# Fitting a minibinder to a bacterial 4Fe-4S binding protein

The surface covered by this binder is a largely hydrophobic patch on a bacterial 4Fe-4S binding protein. Short helices supply its nonpolar side chains, while neighbouring loops and a strand offer backbone groups and a few charges.

Target sequence: MYVAVKLDKEKCIGCKMCIFVCPEANVIAFLPESKKVLVNDARCKGCGLCVVACPKDALGLDNN

Starting minibinder, 88 residues: SSSEELLDNPEDRRILRKIHRLQRLTEKHFKDDPSARRRGLARAIKAVRKRAEAKGEFDPDDLLDAVARFARKNVGADAADAILAPPS

Predicted starting complex, target first:
Amino acid sequence: MYVAVKLDKEKCIGCKMCIFVCPEANVIAFLPESKKVLVNDARCKGCGLCVVACPKDALGLDNN
Amino acid sequence: SSSEELLDNPEDRRILRKIHRLQRLTEKHFKDDPSARRRGLARAIKAVRKRAEAKGEFDPDDLLDAVARFARKNVGADAADAILAPPS
């Protein structure tokens, strides 16, 4: 069972690196008003490359 | 009101598309060893993150260069360079 990555908005600095590393289209979006990213759970395949990229550890797998 | 917005900069969207094409090229090459592909991409990504921390900002061209180097080394220069070239 694949688990989508989860974002901790408090840690996110809006650097957008996760958007560029994600291999799937339209999984991670940037929200200009909050300057945070948003993960579309339905499109995420749980590959974890964005977890590697995030300099603030704002993304993780199965951190509920 | 808030809205979901992907990359709105046309150059950033162009860079993202090249990165996606390079990633798909490596997926085909490593289809029998997806762990090796993921490890190599993770190393490339960590190097870009370190460079972004040193600069104080993330430059999407640094990521494109790193993924392209990984693809050139592991798949082949001709295939990777065809993706990097502008369409004719």

At the outset, target F20 is surrounded by binder L7, D12, I15, L16, I19, F58, P60 and L63. The binder's second helix lies across target L49, V52 and A53.

All structures and binding effects described here are computed predictions, with no laboratory measurement behind them. Each variant mutates the parent, the best binder so far, and its mutations carry forward only if it becomes the new parent.

## E4→Q, E5→P, F58→K

Q: What happens when the binder's loops receive E4→Q, E5→P and F58→K?

A: Predicted binding is greatly reduced, and the variant cannot be placed reliably on the target. Binder E4 and E5 only graze the target in the parent, whereas F58 rests against target K16, M17 and F20. Putting a charge in that mostly nonpolar site is a likely cause, though the other mutations may contribute.

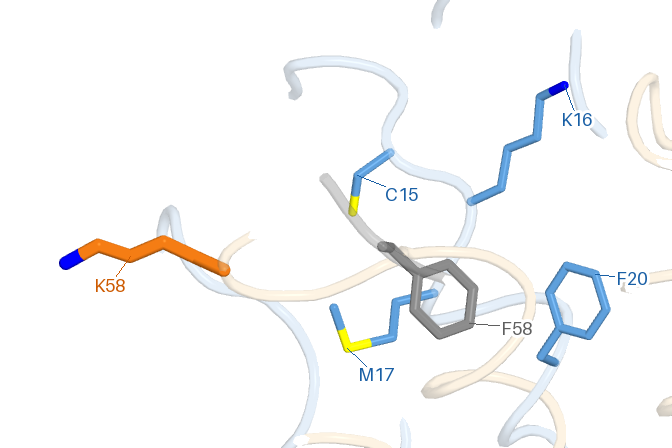
F58→K laid onto the parent's pose near target C15, K16, M17 and F20, with the old side chain gray, the new one orange and target residues blue. These views use one predicted model apiece and draw its polar contacts as dashes; a bond that most other predictions lack is treated as absent in the text.

## S1→V, E5→D, I45→L

Q: How do S1→V and E5→D in the N-terminal loop fare with I45→L in helix 2?

A: The modelled interaction gets weaker. Binder I45 touches target V21, L49, V52 and A53, but leucine misses V52. Since the loop positions make only marginal contact, isoleucine's branching may be what suits this patch.

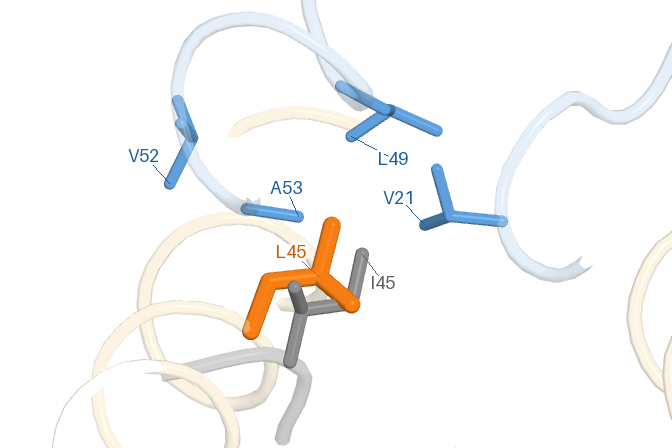
I45→L among target V21, L49, V52 and A53.

## L16→A, H20→W

Q: What follows from L16→A and H20→W, both in helix 1?

A: Predicted binding is about the same. Alanine keeps contact with target F20 but no longer reaches I19. Tryptophan trades histidine's contacts with target C22 and P23 for a hydrogen bond to the target F20 backbone. The mutations could be individually neutral or could cancel.

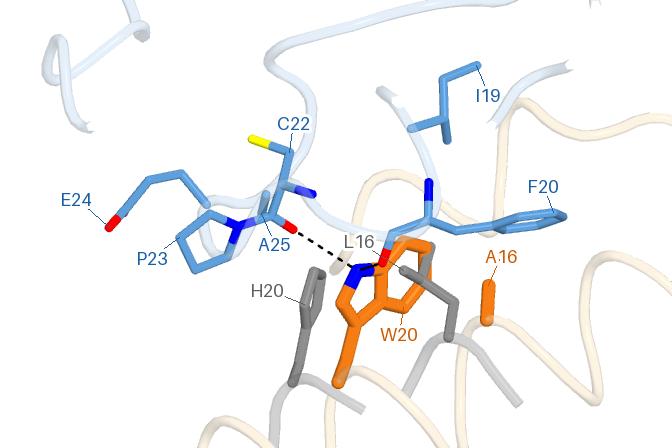
L16→A and H20→W beside target I19, F20, C22 and P23.

## L16→A, R37→W, P86→A

Q: What if L16→A comes with R37→W in helix 2 and P86→A in the tail?

A: This variant is predicted to bind more tightly and becomes the parent. Binder W37 rests on target P23, where arginine has no lasting contact, and aromatic rings generally pair well with proline. Binder D8 also gains a salt bridge to target K16, while binder position 86 stays off the interface. No single mutation can be credited.

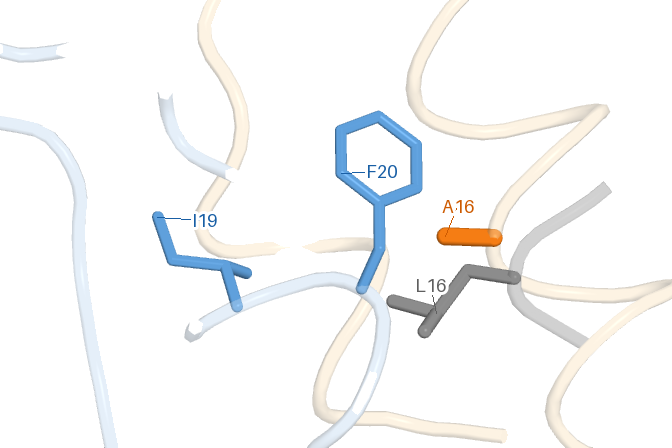
L16→A next to target I19 and F20.

## A16→I, Q23→Y, I45→E

Q: How does the parent respond to A16→I and Q23→Y in helix 1, plus I45→E?

A: Predicted binding is reduced, and the binder adopts a different pose. Binder I16 adds contact with target V21, and binder Y23 hydrogen-bonds to target E24 instead of the V21 backbone. Glutamate loses isoleucine's contacts with target V21 and A53. A charge on this hydrophobic patch plausibly drives the rearrangement.

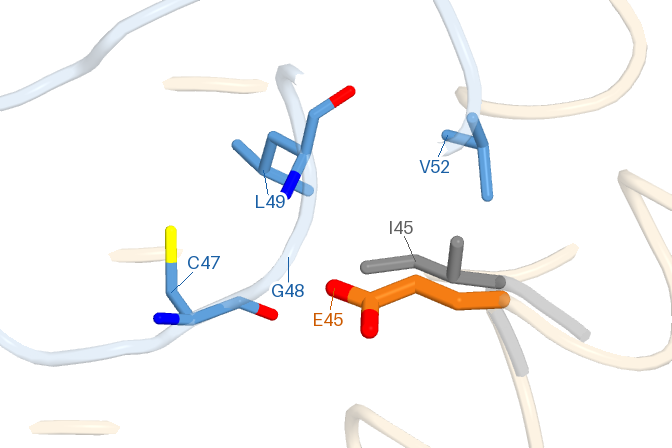
I45→E near target C47, G48, L49 and V52, with the old binder laid onto the new pose.

## E4→D, H20→R

Q: What do E4→D and H20→R do together?

A: They leave predicted binding essentially unchanged. Binder position 4 has no stable contact either way. Arginine hydrogen-bonds to the backbone of target I19 and C22 in place of histidine's contacts with target P23, apparently an even exchange.

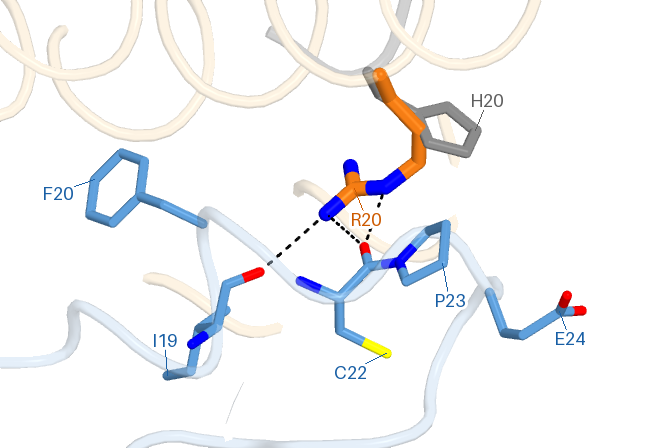
H20→R beside target I19, F20, C22, P23 and E24.

## A16→G, W37→F

Q: What is the effect of the smaller side chains in A16→G and W37→F?

A: The modelled interaction holds about steady. Glycine only brushes target F20, and phenylalanine loses tryptophan's contact with target P23. New contacts from binder S2 and S3 to target P23, E24 and V27 may compensate.

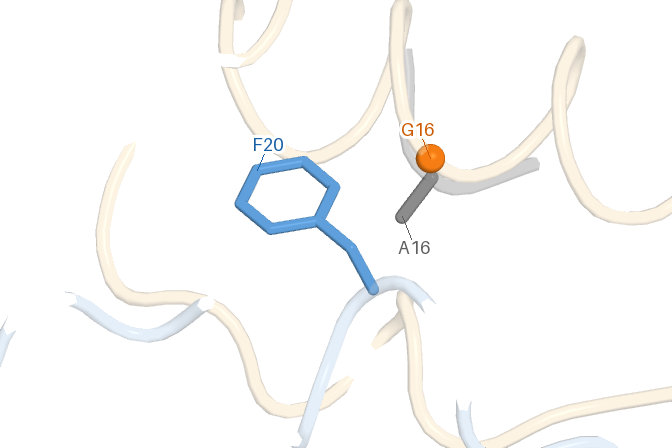
A16→G next to target F20.

## H20→W

Q: How does H20→W fare alone on the current parent?

A: Predicted binding is improved, making this the new parent. Where histidine engages target P23, tryptophan lies against target I19 and hydrogen-bonds to the F20 backbone. Its indole offers both a broad nonpolar face and a hydrogen-bond donor, which may explain the gain. The earlier neutral result with L16→A suggests that accompanying mutations matter.

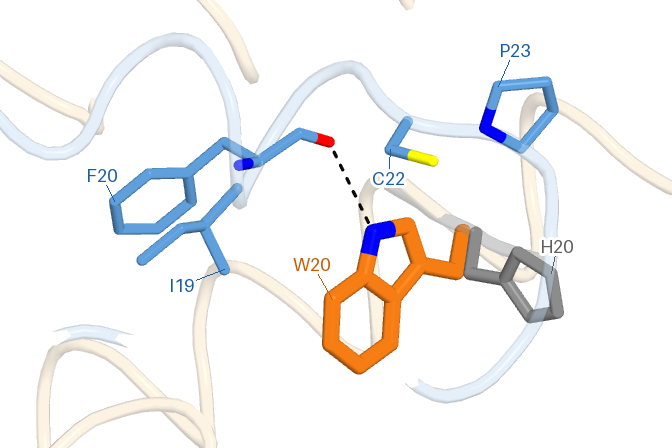
H20→W beside target I19, F20, C22 and P23.

## L6→Q, E27→K

Q: What comes of L6→Q in the N-terminal loop and E27→K in helix 1?

A: The modelled interaction gets stronger, and both mutations carry forward. Glutamine preserves leucine's contacts with target N26, A29 and F30 and adds a hydrogen bond to the target I28 backbone. Lysine forms a salt bridge with target E24, which glutamate would tend to repel. Both look helpful, but their shares cannot be separated.

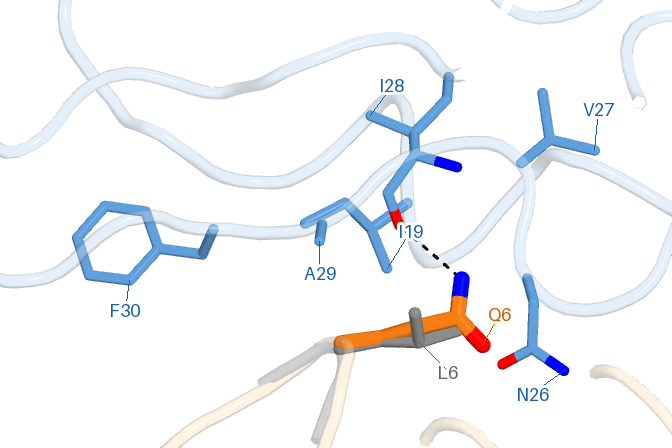
L6→Q alongside target I19 and N26 through F30.

## L7→E, A42→E, R49→G

Q: Where does the loop mutation L7→E lead when combined with A42→E and R49→G in helix 2?

A: The variant is predicted to bind far more weakly. Glycine gives up arginine's hydrogen bonds to the target V52 and C54 backbone, its contact with P55 and its salt bridge to D57. Binder E7 leaves target K16, I19 and F20 for P32, and neighbouring binder Q6 loses its hydrogen bonds. Binder E42 puts a charge against target V52. The damage probably has several sources.

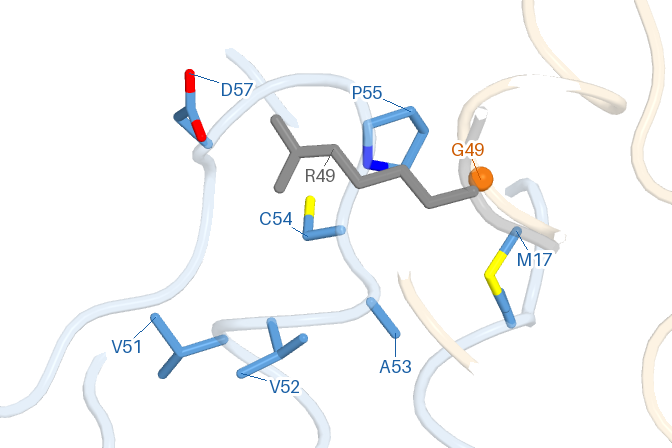
R49→G near target M17, V52, C54, P55 and D57.

## Q23→H

Q: What does Q23→H do by itself?

A: Predicted binding hardly moves. Histidine retains glutamine's hydrogen bond to the target V21 backbone and its contact with P23. An added bond to the target F20 backbone brings no evident benefit.

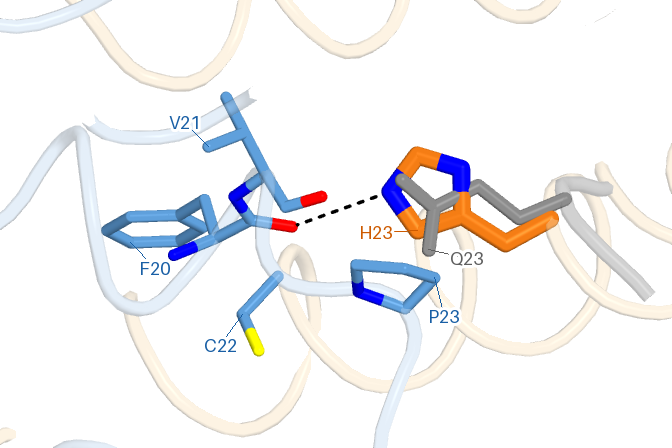
Q23→H beside target F20, V21, C22 and P23.

## W20→E, R49→K

Q: How do W20→E and R49→K affect the design?

A: The modelled interaction weakens. Glutamate cannot donate tryptophan's hydrogen bonds to the target backbone and loses steady contact. Lysine still bonds to the backbone of target V52 and C54, but lacks arginine's contact with P55 and salt bridge to D57. Either loss could explain the result.

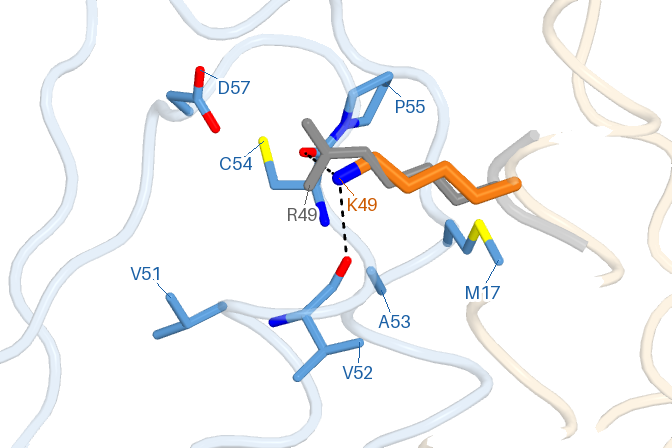
R49→K near target V52, C54, P55 and D57.

## N9→L, F58→Y, L63→Y

Q: What results from N9→L and F58→Y in the loops, with L63→Y in helix 3?

A: Predicted binding stays roughly level. Binder Y58 shifts from target C15 and F20 toward A53 and P55, hydrogen-bonding to the A53 backbone. Binder Y63 keeps target V21 but loses F20, and binder L9 just skims target K16. The new contacts may offset the lost ones.

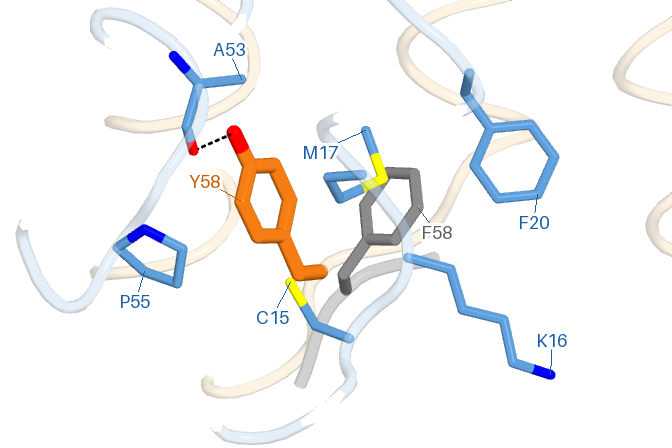
F58→Y among target C15, M17, F20, A53 and P55.

## D12→E, L41→I

Q: How does a variant with D12→E in helix 1 and L41→I in helix 2 compare?

A: It is predicted to bind about as tightly as the parent. Glutamate maintains the salt bridge to target K16 and the contact with F20, and isoleucine still meets target L49. Preserving the chemistry appears sufficient here.

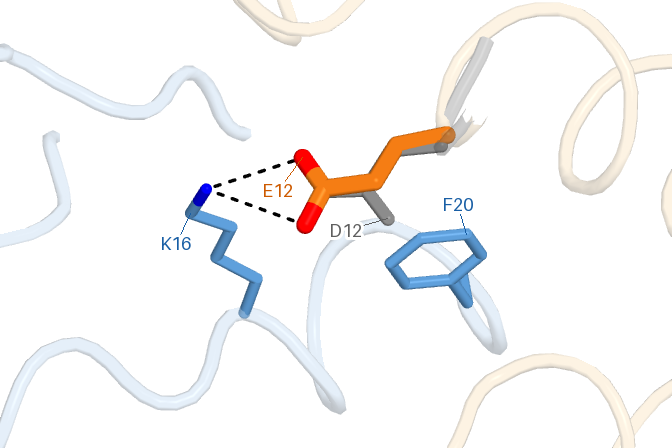
D12→E next to target K16 and F20.

## S1→I, E5→L, A16→F

Q: What happens with the hydrophobic mutations S1→I, E5→L and A16→F?

A: Predicted binding is reduced. The new loop residues make only glancing contact. Phenylalanine touches target F20 as alanine does, but binder W20 loses its hydrogen bond to that residue's backbone. A bulky ring one helical turn away may crowd the tryptophan.

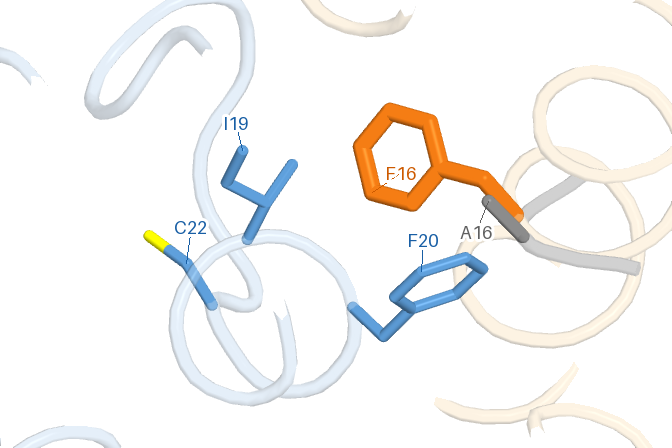
A16→F beside target I19, F20 and C22.

## Q23→R, K27→Y, K46→F

Q: What is the outcome of Q23→R and K27→Y, with K46→F in helix 2?

A: The variant is predicted to bind more weakly. Arginine adds hydrogen bonds to the target backbone, and phenylalanine makes fuller contact with target V52. However, tyrosine forfeits the salt bridge to target E24, and binder W37 leaves target P23. These losses seem to outweigh the gains.

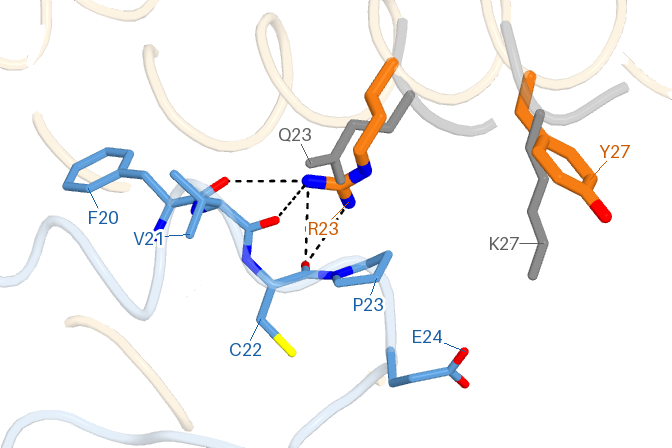
Q23→R and K27→Y alongside target F20 through E24.

## The design with L6→Q, L16→A, H20→W, E27→K, R37→W and P86→A

The best design overall carries these six mutations. It has a confidently modelled interface and is predicted to bind far more tightly than the starting binder.

Final sequence: SSSEEQLDNPEDRRIARKIWRLQRLTKKHFKDDPSAWRRGLARAIKAVRKRAEAKGEFDPDDLLDAVARFARKNVGADAADAILAAPS

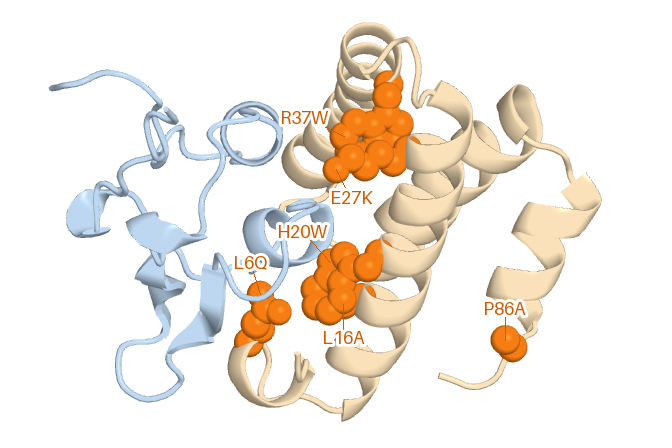
The final complex, with the target pale blue, the binder pale orange and side chains that differ from the start as orange spheres.

## What this target wants

The predictions favor a nonpolar enclosure for target F20, built from binder L7, I15, A16, I19, F58, P60 and L63, with binder I45 covering target V21, L49, V52 and A53. A small side chain suits binder position 16, and tryptophan at binder position 20 is the only improvement isolated by a single mutation.

Around this core, they favor complementary charges: binder D8 and D12 for target K16, binder K27 for target E24, and binder R49 for target D57. Binder Q6, W20, Q23 and R49 supply hydrogen bonds to the target backbone. Similar side chains are tolerated at binder positions 12, 23, 41 and 58.

The predictions argue against charges at binder positions 7, 45 and 58, glutamate at 20, leucine at 45, added bulk at 16, and replacing K27 or R49, although each warning comes from variants with several mutations.